Antibody Fv variants against a Nitrosomonas CheW-like domain

This site on the CheW-like domain from Nitrosomonas posed a mixed chemical problem. Arginines and lysines lay among acidic residues, glutamines and exposed leucines, so a binder had to cover nonpolar surface while compensating any polar groups it removed from water. All structures and binding effects described here were inferred by computation, and none was observed experimentally.

Target sequence: MTINAMPERQSSLTEQINKKAQETSATIPVLGITIGEDRWLIPMSNISEILPVPKITPVFLTQPWFLGVINVRGNVYGLCDLSHYLDNTSTCISAKNRVFLTIPRLGVSYAMLAGSVLGIRNLMEFVPQSDHEDKRPVVAGIYKDRQDRLWRMLNLPALLQLESFQRAGS

Starting antibody Fv: VH: QVQLVQSGAEVKKPGASVKVSCKAFGYTFTSYNMHWVRQAPGQGLEWVGWIKPFDGKTNYAQKFQGRVTMTRDTSISTAYMELSRLRSDDTAVYYCARATNYNTALAIWGQGTMVTVSS VL: DIQMTQSPSSVSASVGDRVTIACRASESIFIELNWYQQRPGKAPQLLIYADDKLASGVPSRFSGSGSGTDFTLTINSLQPEDFATYYCQQTQLLPHTFGGGTKLEIK

HC and LC denote the binder's heavy and light chains. Numbering is sequential along each chain and follows no antibody scheme.

Trial 1. LC I31L came out behind the starting design in the prediction and was dropped. The isoleucine, in CDR-L1, had rested against target S116 and L118. Leucine branches farther from the backbone and may have fitted that surface less well, but the variant could not be placed reliably, so its contacts were unknown.

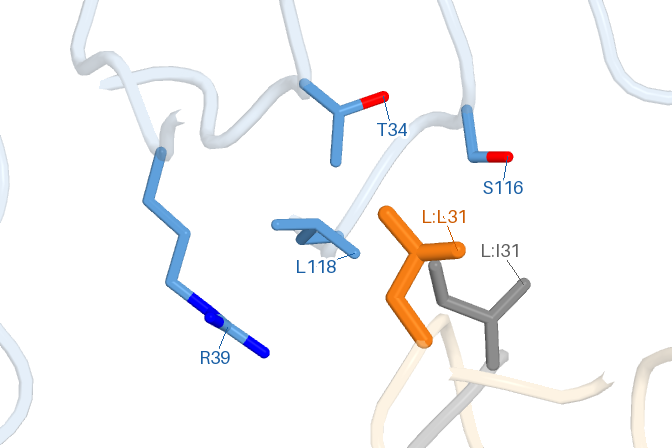
LC I31L laid onto the earlier pose, with the old side chain in gray, the new one in orange, and target T34, R39, S116 and L118 in blue. In every panel, a dashed line is a polar contact in that particular model; the text follows the consensus of the predictions, so the two can differ.

Trial 2. LC Q92Y was predicted to strengthen binding and was kept. In CDR-L3, the glutamine had only grazed target R121, Q147 and R149. The tyrosine made a backbone hydrogen bond to target Q147, as did neighbouring LC T91. Because these bonds used the main chain, the ring may have acted by settling the loop against the target.

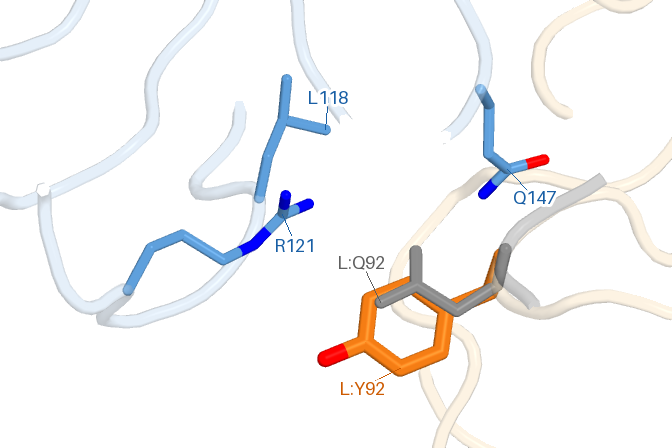
LC Q92Y with target L118, R121 and Q147.

Trial 3. LC L93D came out ahead in the prediction and was carried forward. At this CDR-L3 position, both residues made only marginal contact with target Q147. Elsewhere, HC W50 lost its packing against target D148, and HC K52 approached the similarly charged target K144. These changes did not explain the gain, although an aspartate plausibly suited the basic surroundings better than a loosely engaged leucine.

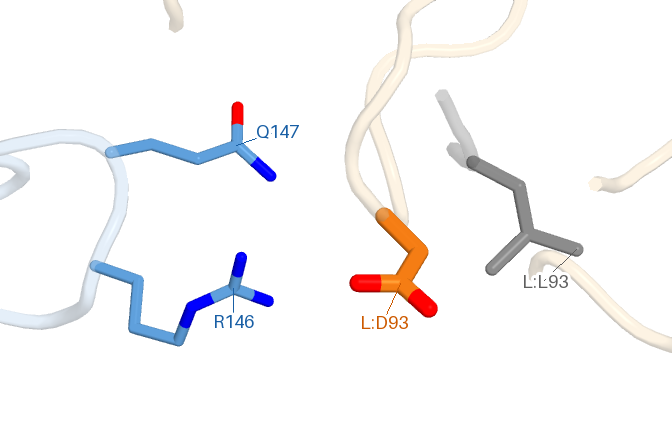
LC L93D with target R146 and Q147.

Trial 4. HC Y102E + LC H96L was expected to help, and both substitutions joined the best design so far. In CDR-H3, the glutamate retained the tyrosine's backbone hydrogen bond to target R39. In CDR-L3, the leucine gave up the histidine's hydrogen bond and most of its packing with target Q147, and LC Y92 also lost its backbone bond to that residue. In exchange, HC T104 hydrogen-bonded to target Q147, HC W50 regained target D148, and LC E32 packed against target L118. Either the added negative charge or the rearranged contacts could have been responsible, and neither substitution could be credited alone.

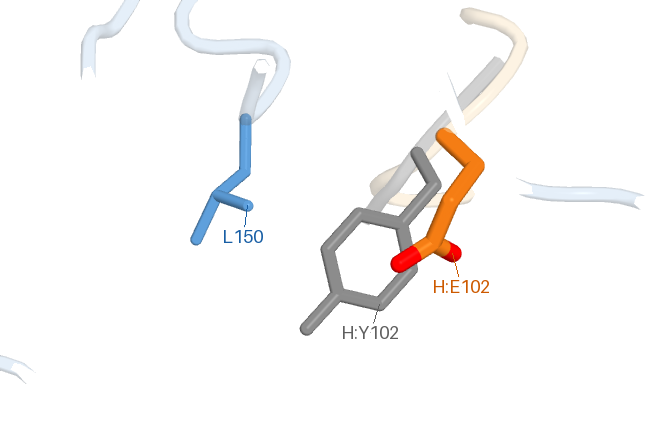
HC Y102E with target L150.

Trial 5. LC S28Q left predicted binding about the same and was not kept. The CDR-L1 serine had both hydrogen-bonded to and packed against target Q16. Glutamine preserved only the hydrogen bond, and framework residue LC G66 lost its backbone bond to target K96. Either polar side chain seemed adequate beside this target helix.

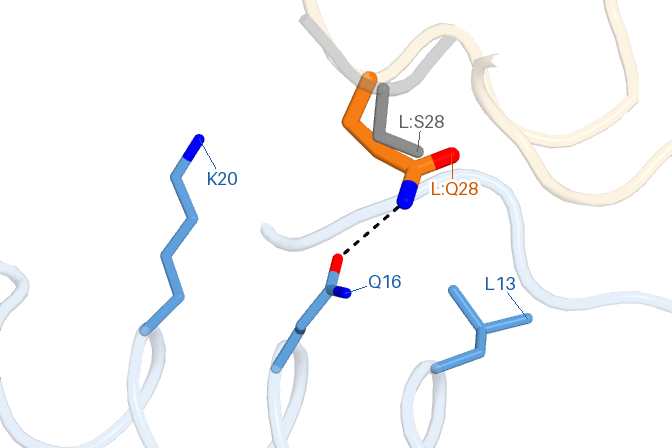
LC S28Q with target L13, Q16 and K20.

Trial 6. LC F30T + LC E32N fell far behind the best design so far in the prediction and was discarded. In CDR-L1, the phenylalanine had covered target L13, K20, V117, L118 and G119, while the glutamate had formed salt bridges with target R39, R121 and R149. The variant sat differently, its threonine skimming target L61, T62, Q63 and S170 and its asparagine hydrogen-bonding to target Q63. Removing ring and charge together probably left too little to favor the earlier pose.

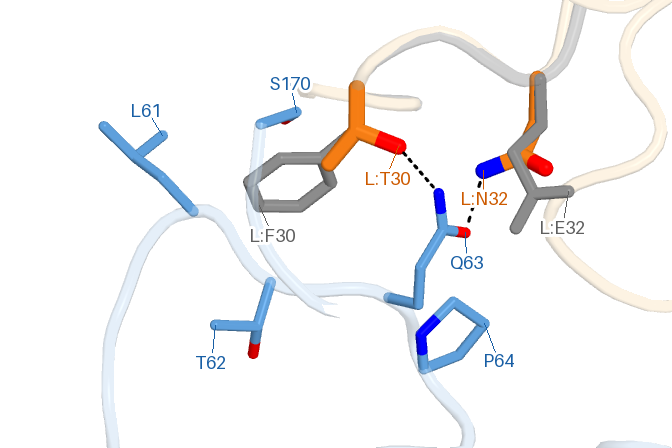
LC F30T + LC E32N, with the old binder laid onto the new pose near target L61, T62, Q63, P64 and S170.

Trial 7. HC N103D + LC T91N was predicted to weaken binding greatly and was set aside. The CDR-H3 residue remained peripheral, brushing target R39 and R149 before and target Q147, D148 and R149 afterwards. In CDR-L3, the asparagine kept the threonine's backbone hydrogen bonds to target Q147 and R149. The contacts therefore offered no clear cause. Repulsion from target D148 or a poorer CDR-L3 shape was possible, but the substitutions were not tested separately.

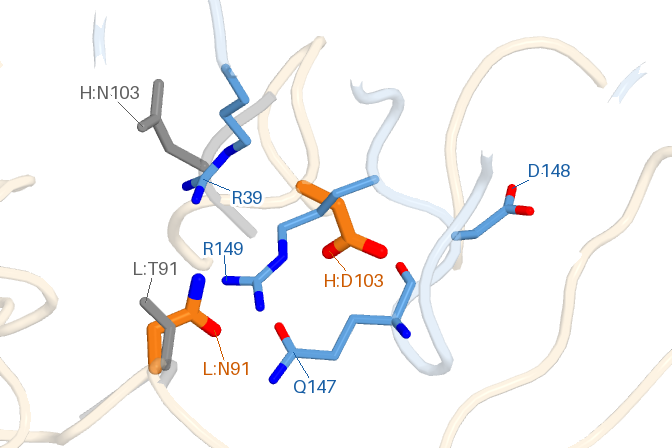
HC N103D + LC T91N with target R39, Q147, D148 and R149.

Trial 8. LC E32Y was expected to hurt severely and was not retained. The glutamate had paired with target R39, R121 and R149 and leaned against target L118, whereas no dependable placement emerged for the tyrosine variant. A bulky, neutral ring presumably could not replace a carboxylate among clustered positive charges.

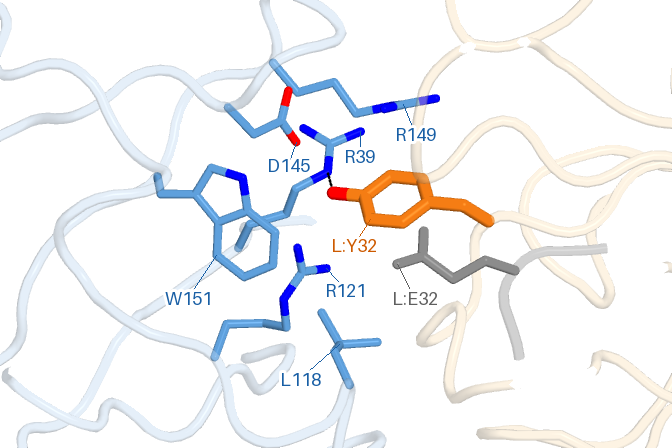
LC E32Y with target R39, L118, R121 and R149.

Trial 9. With LC F30S, predicted binding weakened, and the phenylalanine stayed. Serine still touched target L118 but lost the ring's packing against target L13, K20, V117 and G119. The small polar side chain was probably unable to span this patch between helix and strand, leaving nonpolar surface uncovered.

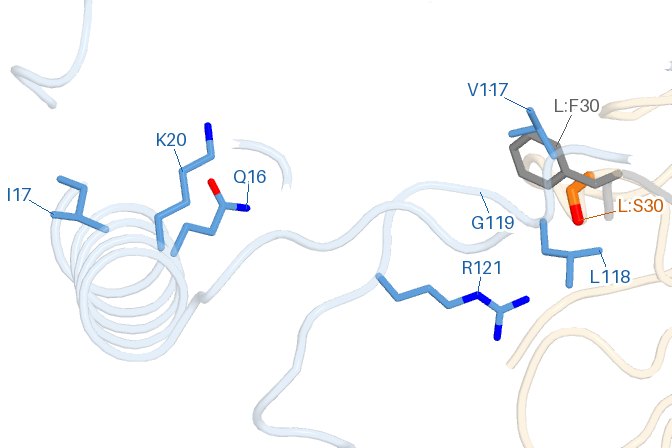
LC F30S with target K20, V117, L118 and G119.

Trial 10. LC E32L came out far behind in the prediction and was dropped. The salt bridges to target R39, R121 and R149 gave way to a different pose, in which the leucine lay against target Q63 and P64. Since leucine is close to glutamate in size, this suggested that losing the charge was costly even without adding a large ring.

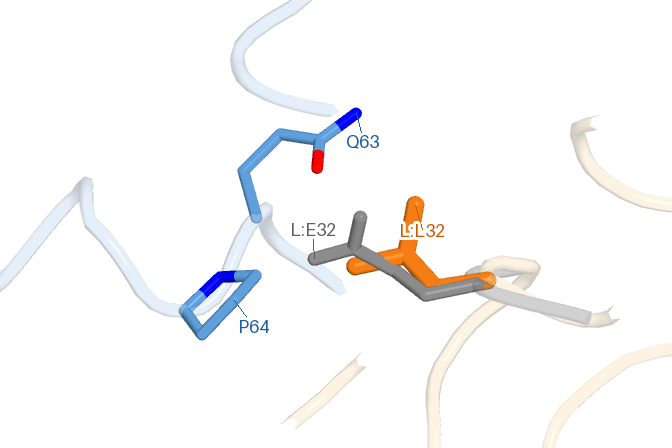
LC E32L, with the old binder laid onto the new pose near target Q63 and P64.

Trial 11. LC F30Y finished about level with the best design so far in the prediction and was not adopted. Tyrosine kept the packing against target V117, L118 and G119, though not against target L13 and K20. Taken with the serine result, this suggested that an aromatic ring over the stretch around target L118 mattered more than reaching the helix.

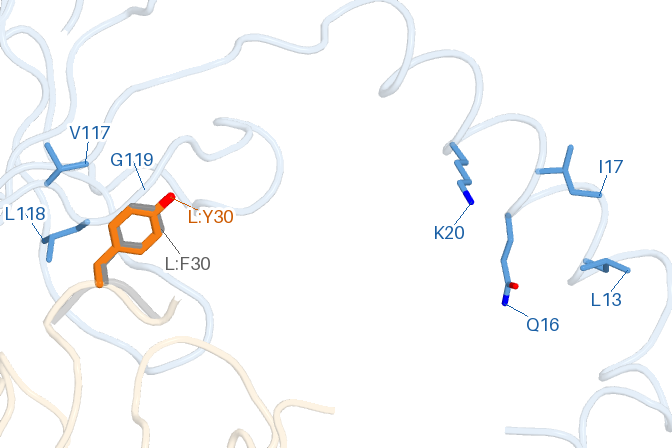
LC F30Y with target L13, K20, V117, L118 and G119.

Trial 12. For HC T104M the prediction was much weaker binding, so the threonine remained. Its hydrogen bond from CDR-H3 to target Q147 was replaced by methionine packing. LC Y92 recovered a backbone bond to that glutamine, but HC W50 lost contact with target Q147 and D148, and LC G66 lost its bond to target K96. The longer side chain may have displaced its neighbours while also removing a polar partner.

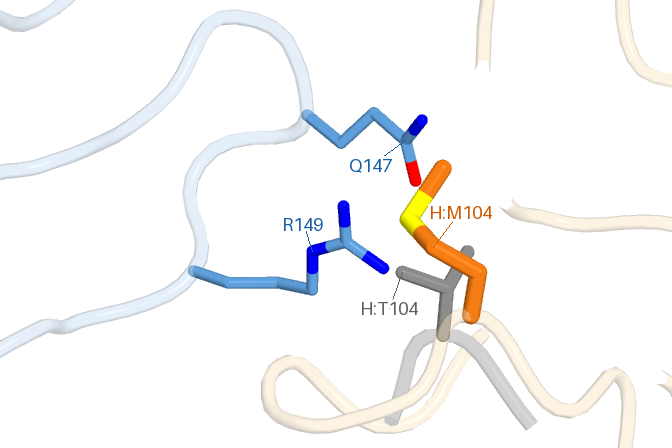
HC T104M with target Q147 and R149.

Trial 13. HC N59D + LC D51E was expected to make little difference, and neither substitution was kept. In CDR-H2, aspartate turned a glancing contact with target R146 into a salt bridge, but LC D93 lost the bridge it had by then formed to that arginine. In CDR-L2, glutamate preserved the salt bridge to target K96. HC N103 gained a hydrogen bond to target R39, while HC W50 lost target D148 and LC G66 lost target K96. The gains and losses appeared to cancel.

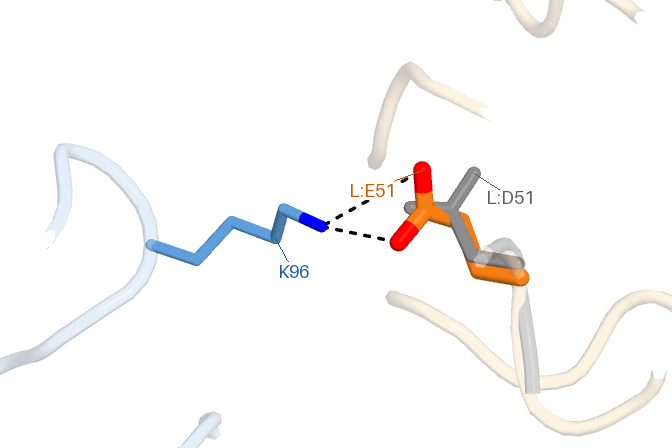
LC D51E with target K96.

Trial 14. LC E32R + LC L94F was predicted to weaken binding sharply and was discarded. The glutamate had bridged to target R39, R121 and R149, and the CDR-L3 leucine had rested on target R146 and Q147. The variant's pose was too uncertain to assign contacts. Repulsion between arginines was a likely cause, consistent with the other replacements of LC E32, while the phenylalanine's share remained unknown.

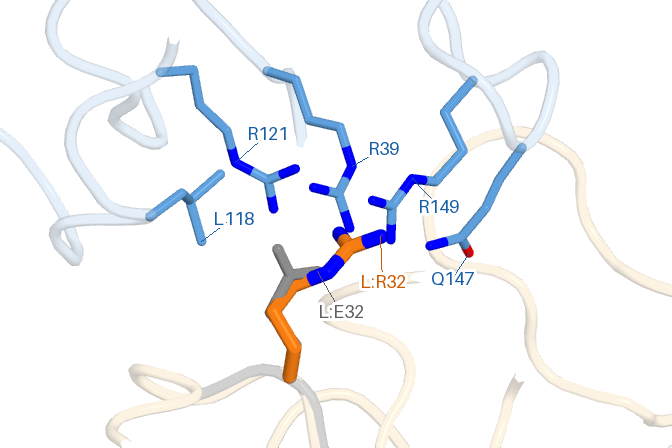
LC E32R laid onto the earlier pose, with target R39, L118, R121, Q147 and R149.

Trial 15. LC Y92F brought no appreciable change in predicted binding, and the tyrosine was retained. In the best design so far, that tyrosine packed against target K20 and R121, of which phenylalanine kept only the latter. Elsewhere, HC N103 gained a hydrogen bond to target R39, and LC K53 gained packing and a salt bridge with target E37. The hydroxyl seemed dispensable, although these new contacts may have offset its loss.

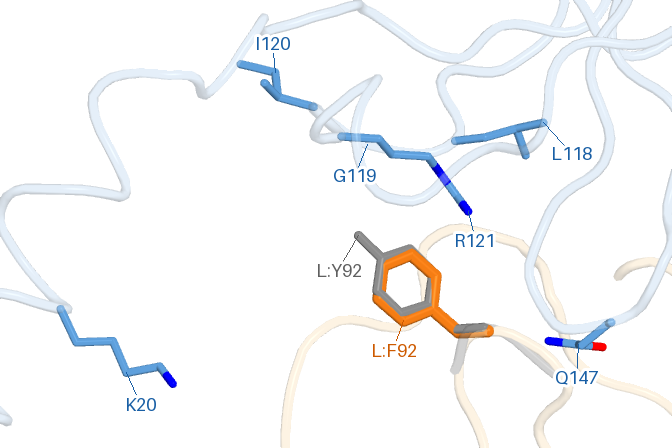
LC Y92F with target K20, L118, R121 and Q147.

The best design overall came from trial 4 and carried LC Q92Y + LC L93D + LC H96L + HC Y102E. It came out far ahead of the start in the prediction, with a confidently modelled interface.

Final sequence: VH: QVQLVQSGAEVKKPGASVKVSCKAFGYTFTSYNMHWVRQAPGQGLEWVGWIKPFDGKTNYAQKFQGRVTMTRDTSISTAYMELSRLRSDDTAVYYCARATNENTALAIWGQGTMVTVSS VL: DIQMTQSPSSVSASVGDRVTIACRASESIFIELNWYQQRPGKAPQLLIYADDKLASGVPSRFSGSGSGTDFTLTINSLQPEDFATYYCQQTYDLPLTFGGGTKLEIK

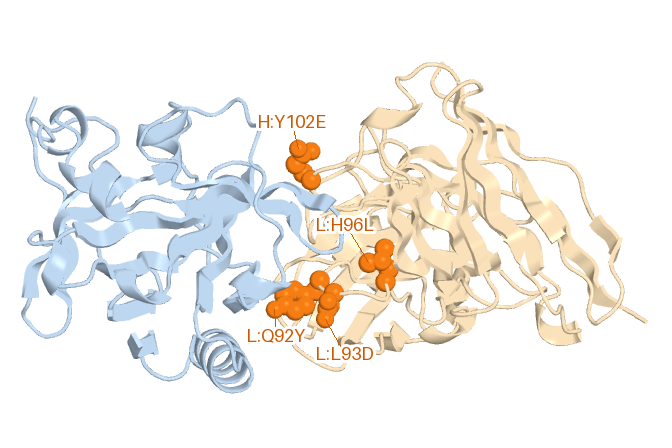
The whole final complex, with the target in pale blue, the binder in pale orange, and side chains that differ from the start as orange spheres.

Against this target, the predictions most consistently favored glutamate at LC 32, facing target R39, R121 and R149. Beside it, they favored phenylalanine or tyrosine at LC 30 and isoleucine over leucine at LC 31, covering the surface around target L118. In CDR-L3 they preferred an aromatic ring at LC 92, against target R121, and aspartate at LC 93, near target R146. HC E102 and LC L96 were supported only as a pair. Around target Q147 and D148, they favored the small, hydrogen-bonding HC T104, with further modelled contacts from HC N33, HC W50, HC K52, LC L94 and the backbone of LC T91. LC D51 and LC D52 supplied acidic partners for target K96.

The predictions disfavored neutral or positive residues at LC 32, a small polar residue at LC 30, methionine at HC 104, and HC N103D + LC T91N. Extra negative charge was not favored everywhere, and a new salt bridge brought no evident benefit when an existing one was lost with it.